Designing a minibinder for ribosomal protein uS11c

The target is small ribosomal subunit protein uS11c from Welwitschia mirabilis.

Target sequence: MKPRLLNSFRGYRYRYRYRYGYRRKKPEIRNIDKGIIHILASFNNTIITVTDVKGHVIYWSSAGACGFKGPKKGSAFAAQKATESVIYRVVIKRAAVLITGCGKGRDAALRVIQHNRIPIRAVVDITPNPHNGCRPPAKRRV

Starting binder: QHENASQLSEAQREEVTFLLKNLIRFFEEFAAEHPGTDEGEEAADDLALVQQVLRDFERRFQQ

The predicted pose of the binder on its target:
Amino acid sequence: MKPRLLNSFRGYRYRYRYRYGYRRKKPEIRNIDKGIIHILASFNNTIITVTDVKGHVIYWSSAGACGFKGPKKGSAFAAQKATESVIYRVVIKRAAVLITGCGKGRDAALRVIQHNRIPIRAVVDITPNPHNGCRPPAKRRV
Amino acid sequence: QHENASQLSEAQREEVTFLLKNLIRFFEEFAAEHPGTDEGEEAADDLALVQQVLRDFERRFQQ
Repeated sequence: MKPRLLNSFRGYRYRYRYRYGYRRKKPEIRNIDKGIIHILASFNNTIITVTDVKGHVIYWSSAGACGFKGPKKGSAFAAQKATESVIYRVVIKRAAVLITGCGKGRDAALRVIQHNRIPIRAVVDITPNPHNGCRPPAKRRV
Repeated sequence: QHENASQLSEAQREEVTFLLKNLIRFFEEFAAEHPGTDEGEEAADDLALVQQVLRDFERRFQQ
């Protein structure tokens, strides 16, 4: 059995509200030289995950993990909060961003990353349907 | 720079596949270790999304 991340990360079962509010200062800031910020922005959720270049997850969150429910999980505000909860816990010297999905959280997450001046070397978009990308299907009226 | 998936080299596509598989493994393990919790349920939903992303990504390059 692999060790549980709950044991090594904020995973002790201390009271959620207290932990969330004061643990945003994060006694364990992770420093990584090269990291990958994964933005998965569906219409119903936004997931933010930071990994190293070998694919080890350093920290993750999502709109759902931040406590947003139902339709609000796809909102730009929820994505902003999910992104903040992740990037405030890491210091990345060189980041690549891997993006998929066309949800409202896509641009919101990128805006937070840019506002916090994370050095981004590349942005790779792997959204399905390459002909459409994140452009609305209606733009096909060319 | 912003790059579309269709512009990736074969090596870059393999790297993306590797990274997505590592996310899947992480969310599988997290959900399995936290059954019945809100965090575990969210990880299971996240897992389903990443799996779909990987399937869609791989399907583009099987031709």

Every structure and every shift in binding described here comes from computation, not experiment.

1. Q: Binder Q1 pairs its backbone with target V123, and binder F18 rests against target K54. What do Q1L and F18D do? A: They are predicted to be harmful, so the starting design remains the incumbent, the best so far. L1 keeps the backbone bond, but D18 has no stable partner. Trading an aromatic contact for a short, charged side chain seems the likelier cause.

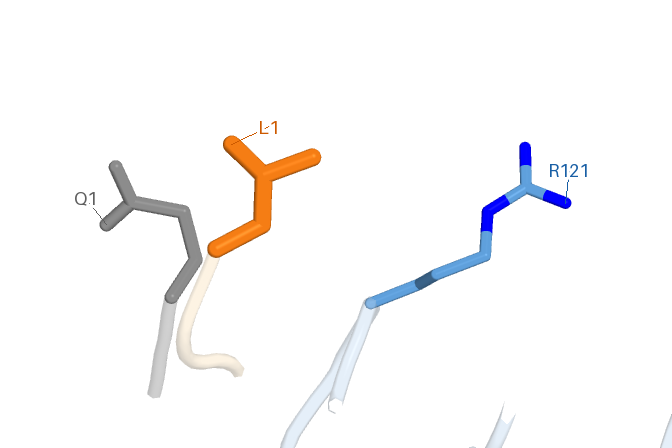
Q1L near target R121, with the old side chain gray, the new one orange and target residues blue. Here and below, any dashes link polar atoms that lie close in one sampled model; the text goes by what most predictions agree on, which may be fewer bonds.

2. Q: R25 and E33, in the binder's first helix, have no lasting target contact. How do R25Q and E33Y fare? A: The design scores below the incumbent. Neither new residue engages the target, while the binder's opening strand loses backbone bonds to target V123 and D125 and gains one to R121. Disturbed strand pairing may be responsible, though its link to these mutations is unclear.

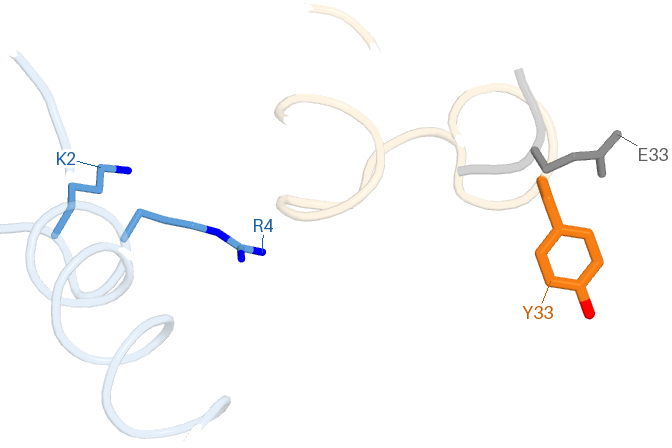
E33Y with target K2 and R4.

3. Q: Binder T37, in a loop, lacks a steady partner just as R25 does. What about R25N with T37Y? A: This pair is expected to reduce affinity and is dropped. Y37 reaches target Y16, and nearby binder residues also gain contacts, so the contacts do not explain the decline. Both this design and the last remove R25, but neither changes it alone.

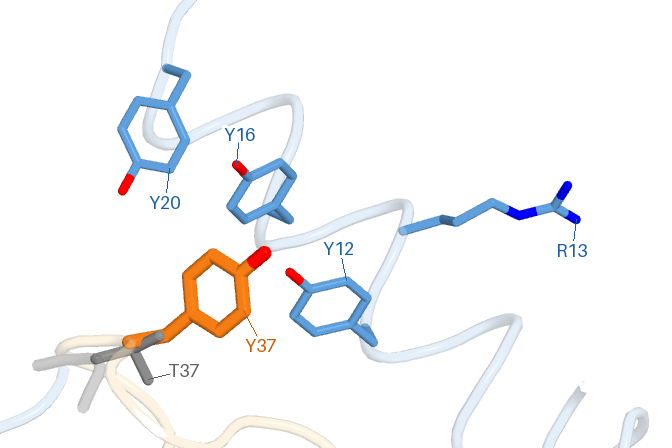
T37Y with target Y12, R13, Y16 and Y20.

4. Q: Binder E3 pairs its backbone with target V123 and D125. E42, in the binder's second helix, hydrogen-bonds to target S62, touches G64 and forms a salt bridge with K73. What follows from E3L and E42R? A: They are predicted to be helpful, and this design becomes the incumbent. L3 preserves the pairing, while R42 lies against G64 and A65 in a target helix. Arginine's long side chain may cover those small residues well, though either mutation could supply the gain.

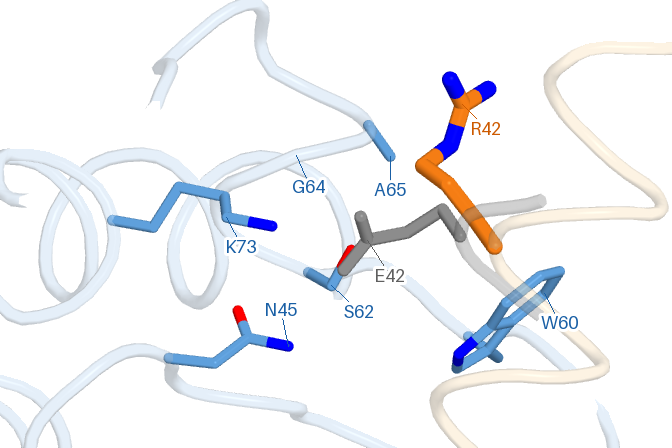
E42R with target residues including S62, G64, A65 and K73.

5. Q: Late in the binder's second helix, D56 touches target P128 and F57 touches target I126. Do D56V and F57W matter? A: They are predicted to be harmless but bring no gain, and the incumbent stays. Both new residues keep the same partners, suggesting that this target loop accepts some variety.

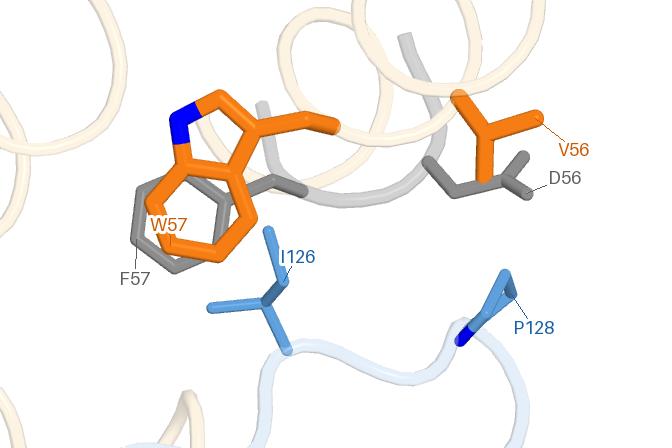
D56V and F57W with target I126 and P128.

6. Q: In the same helix, binder A43 meets target W60 and binder V53 meets target T100. What happens with A43G and V53T? A: The design is less likely to bind, by the model, and is set aside. T53 still meets T100, but G43 loses W60. Glycine and threonine both favor helices less than the residues they replace, so the cost may be shared.

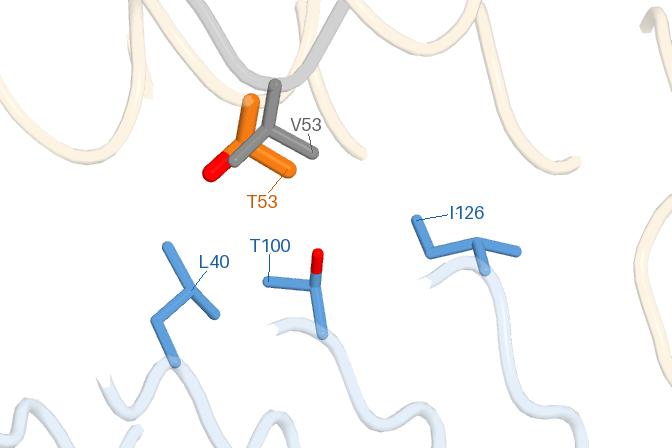
V53T with target L40, T100 and I126.

7. Q: Binder N4 grazes target D125, binder F30 and V53 touch target W60 and T100 respectively, and binder R60 hydrogen-bonds to the backbone of target P128. How do N4R, F30Y, V53T and R60M perform together? A: The design scores slightly above the incumbent and replaces it. R4, Y30 and T53 keep the earlier contacts, M60 lies against P128, and binder D46 gains a hydrogen bond to target N45. Methionine may suit the nonpolar proline ring, but no single mutation can be credited.

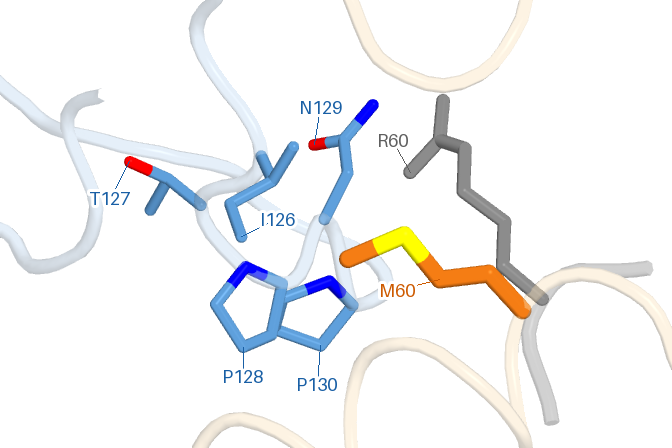
R60M beside the target loop from I126 to P130.

8. Q: Binder Q1 makes backbone bonds to target R121 and V123, and L49, in the binder's second helix, sits against target L40, S42 and I47. What do Q1L and L49Q bring? A: The design scores about level with the incumbent, so neither is kept. L1 touches target A122 but loses the R121 bond. Q49 retains I47 and hydrogen-bonds to target N45 and the L40 backbone. Contacts lost elsewhere, with target W60 and G64, may offset these bonds.

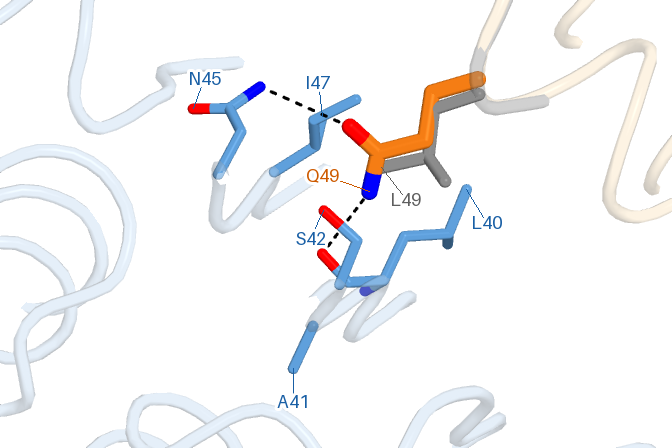
L49Q with target L40, A41, S42, N45 and I47.

9. Q: Binder E10, in the first helix, has no regular target contact. What if E10L accompanies L49Q, again replacing the leucine beside target L40, S42 and I47? A: This combination is expected to enhance affinity and becomes the incumbent. Q49 makes the same hydrogen bonds, and binder T53 gains target L40. L10 finds no partner, so any effect of it is probably indirect. Glutamine may suit this partly polar patch, but its contribution is not isolated.

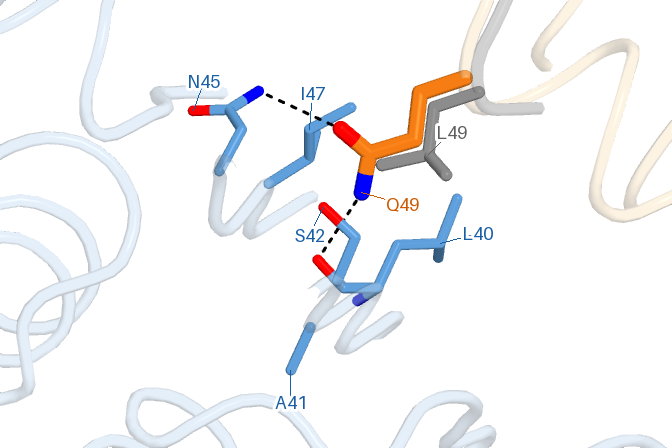
L49Q amid target L40, A41, S42, N45 and I47.

10. Q: Neither binder S6, in a loop, nor K21, in the first helix, holds on to the target. What is the effect of S6G and K21R? A: The design is about as likely to bind, by the model, and the incumbent stands. The new residues also lack partners, which fits the result. Elsewhere, binder R4 gains target P130 and binder F18 loses target K54.

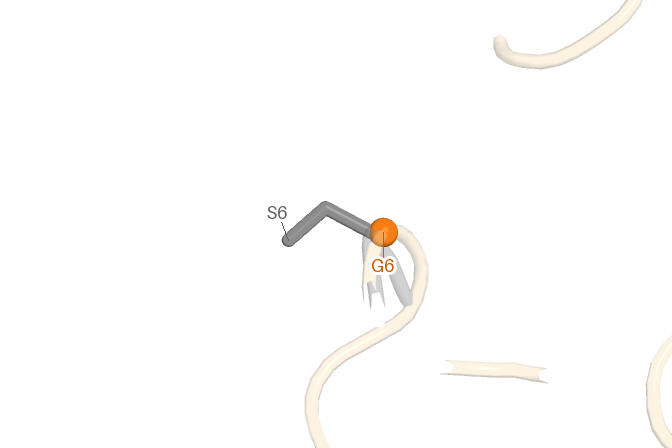
S6G, with no target residue near enough to draw.

11. Q: Binder D46, in the second helix, hydrogen-bonds to target N45 and S62 and touches I47 and W60. How does D46A do alongside K21R, at a position without steady contact? A: The pair is predicted to be slightly helpful, and both mutations are carried forward. A46 keeps only I47, binder Q49 loses its hydrogen bonds, and binder T53 moves from target L40 to I126. Since the previous design with K21R changes little, D46A is the likelier contributor. Alanine favors helices and may avoid the cost of burying a charge beside nonpolar residues.

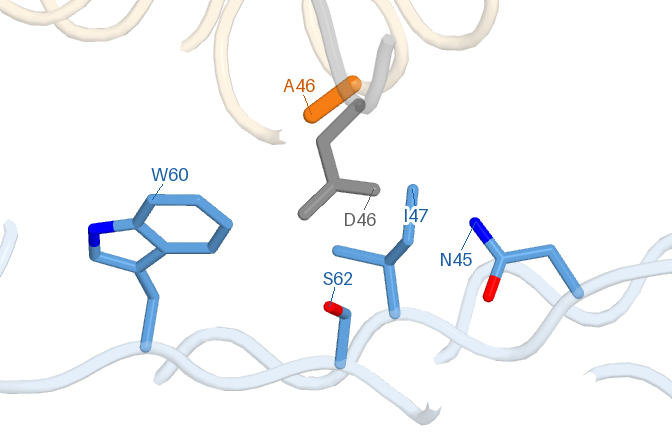
D46A with target N45, I47, W60 and S62.

12. Q: Binder H2 lies against target V123, and binder D56 against target P128. Where do H2Y and D56N lead? A: Predicted affinity is about unchanged, and the incumbent remains. N56 keeps P128, while Y2 keeps V123 and adds hydrogen bonds to target R106 and D125. Such bonds may merely replace ones made with water.

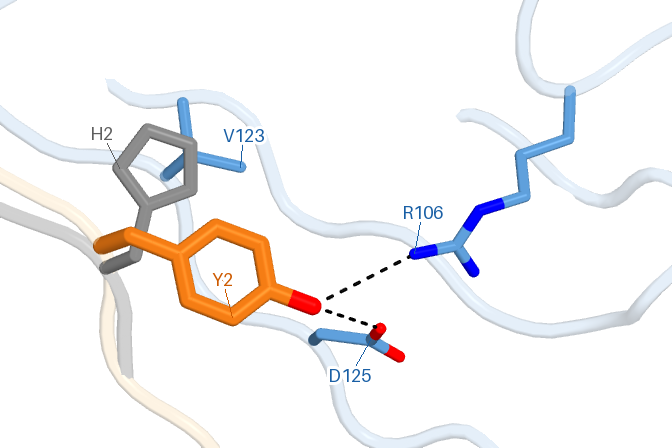
H2Y with target R106, V123 and D125.

13. Q: F26, in the binder's first helix, contacts target V57 and W60, while binder T53 contacts target T100 and I126. What comes of F26L and T53R? A: The design scores far below the incumbent and is discarded. L26 loses W60 and R53 loses I126. Leucine may be too small to replace the ring, and arginine too bulky and charged for its site; either or both could explain the drop.

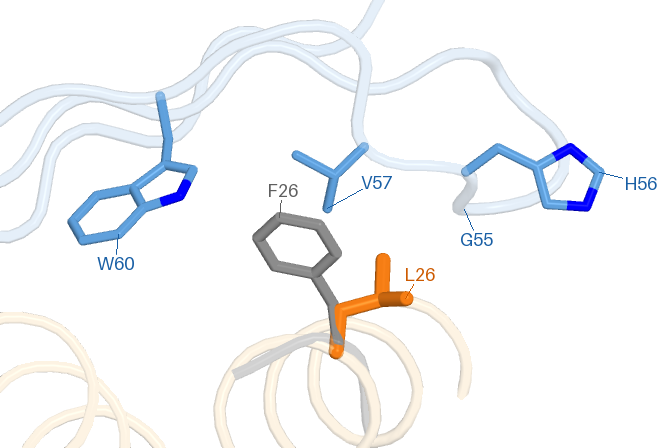
F26L with target G55, H56, V57 and W60.

14. Q: Binder H2, N22 and A43 touch target V123, G55 and W60 respectively, and binder R4 brushes target D125 and P130. What about H2Y, R4H, N22S and A43G? A: Together they are predicted to be harmless, without displacing the incumbent. Y2 again bonds to target R106 and D125, H4 brushes D125, S22 keeps G55, and G43 only skims W60. Glycine may be tolerable in this setting, or the other mutations may mask its cost.

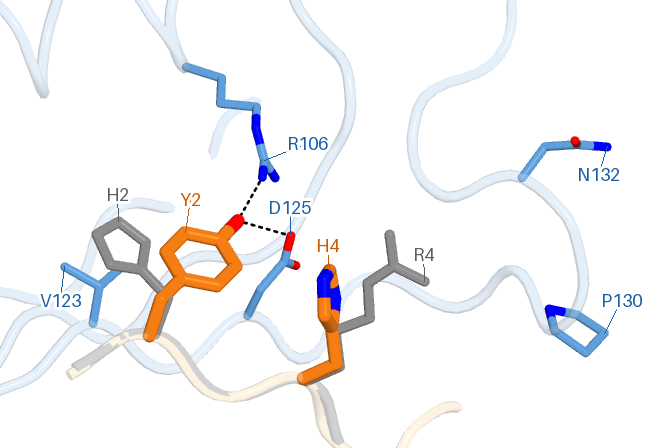
H2Y and R4H with target R106, V123, D125, P130 and N132.

15. Q: Binder N22 rests on target G55, and binder Y30 on target W60. How do N22R and Y30R compare? A: The design scores about the same as the incumbent, which is retained. R22 adds hydrogen bonds to target H56 and the K54 backbone, while R30 hardly reaches W60. Gain and loss may cancel.

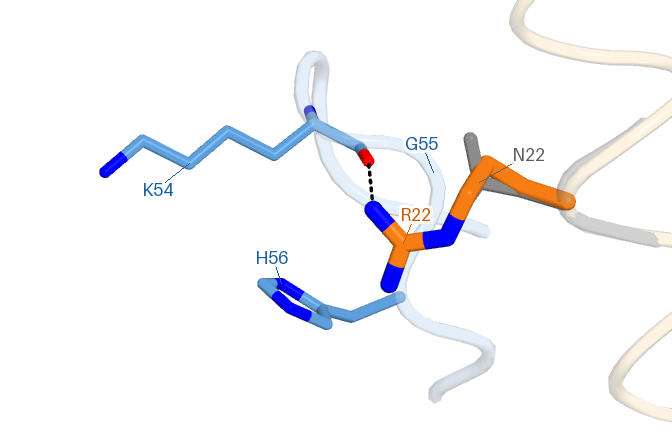
N22R with target K54, G55 and H56.

The best overall is design 11, which scores far above the start and carries E3L, N4R, E10L, K21R, F30Y, E42R, D46A, L49Q, V53T and R60M.

Final binder: QHLRASQLSLAQREEVTFLLRNLIRFFEEYAAEHPGTDEGERAADALAQVQQTLRDFERMFQQ

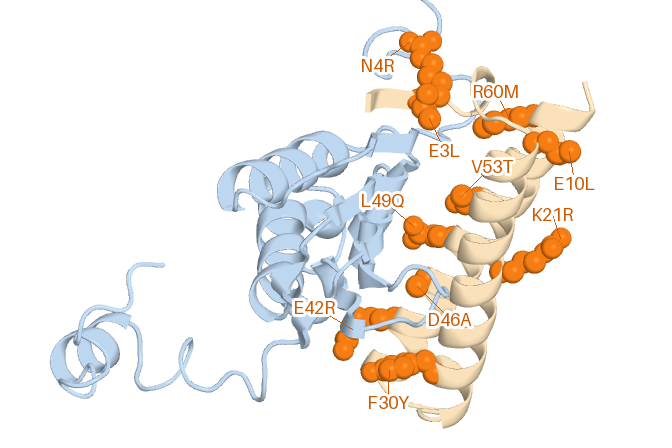
The final complex, with the target pale blue, the binder pale orange and side chains that differ from the start as orange spheres.

In this confidently modelled interface, binder positions 1, 3 and 5 pair with the target strand at R121, V123 and D125. These are backbone bonds, so side chains have some freedom. Nonpolar binder V16, L19, L23 and V50 cover the target's sheet around L98, I36, H38 and L40. Target W60 is surrounded by the binder's aromatic F26, F27 and Y30 and its small A43, while binder F57 and M60 meet target I126 and P128.

The predictions favor keeping that framework, with arginine at binder position 42, alanine at 46, a compact residue at 53 and methionine at 60, although each preference rests on combined mutations. They argue against shrinking binder F26 while placing arginine at 53, and more tentatively against aspartate at 18 or replacing R25. Extra hydrogen bonds do not reliably raise predicted affinity, so preserving the strand pairing and nonpolar packing appears to come first.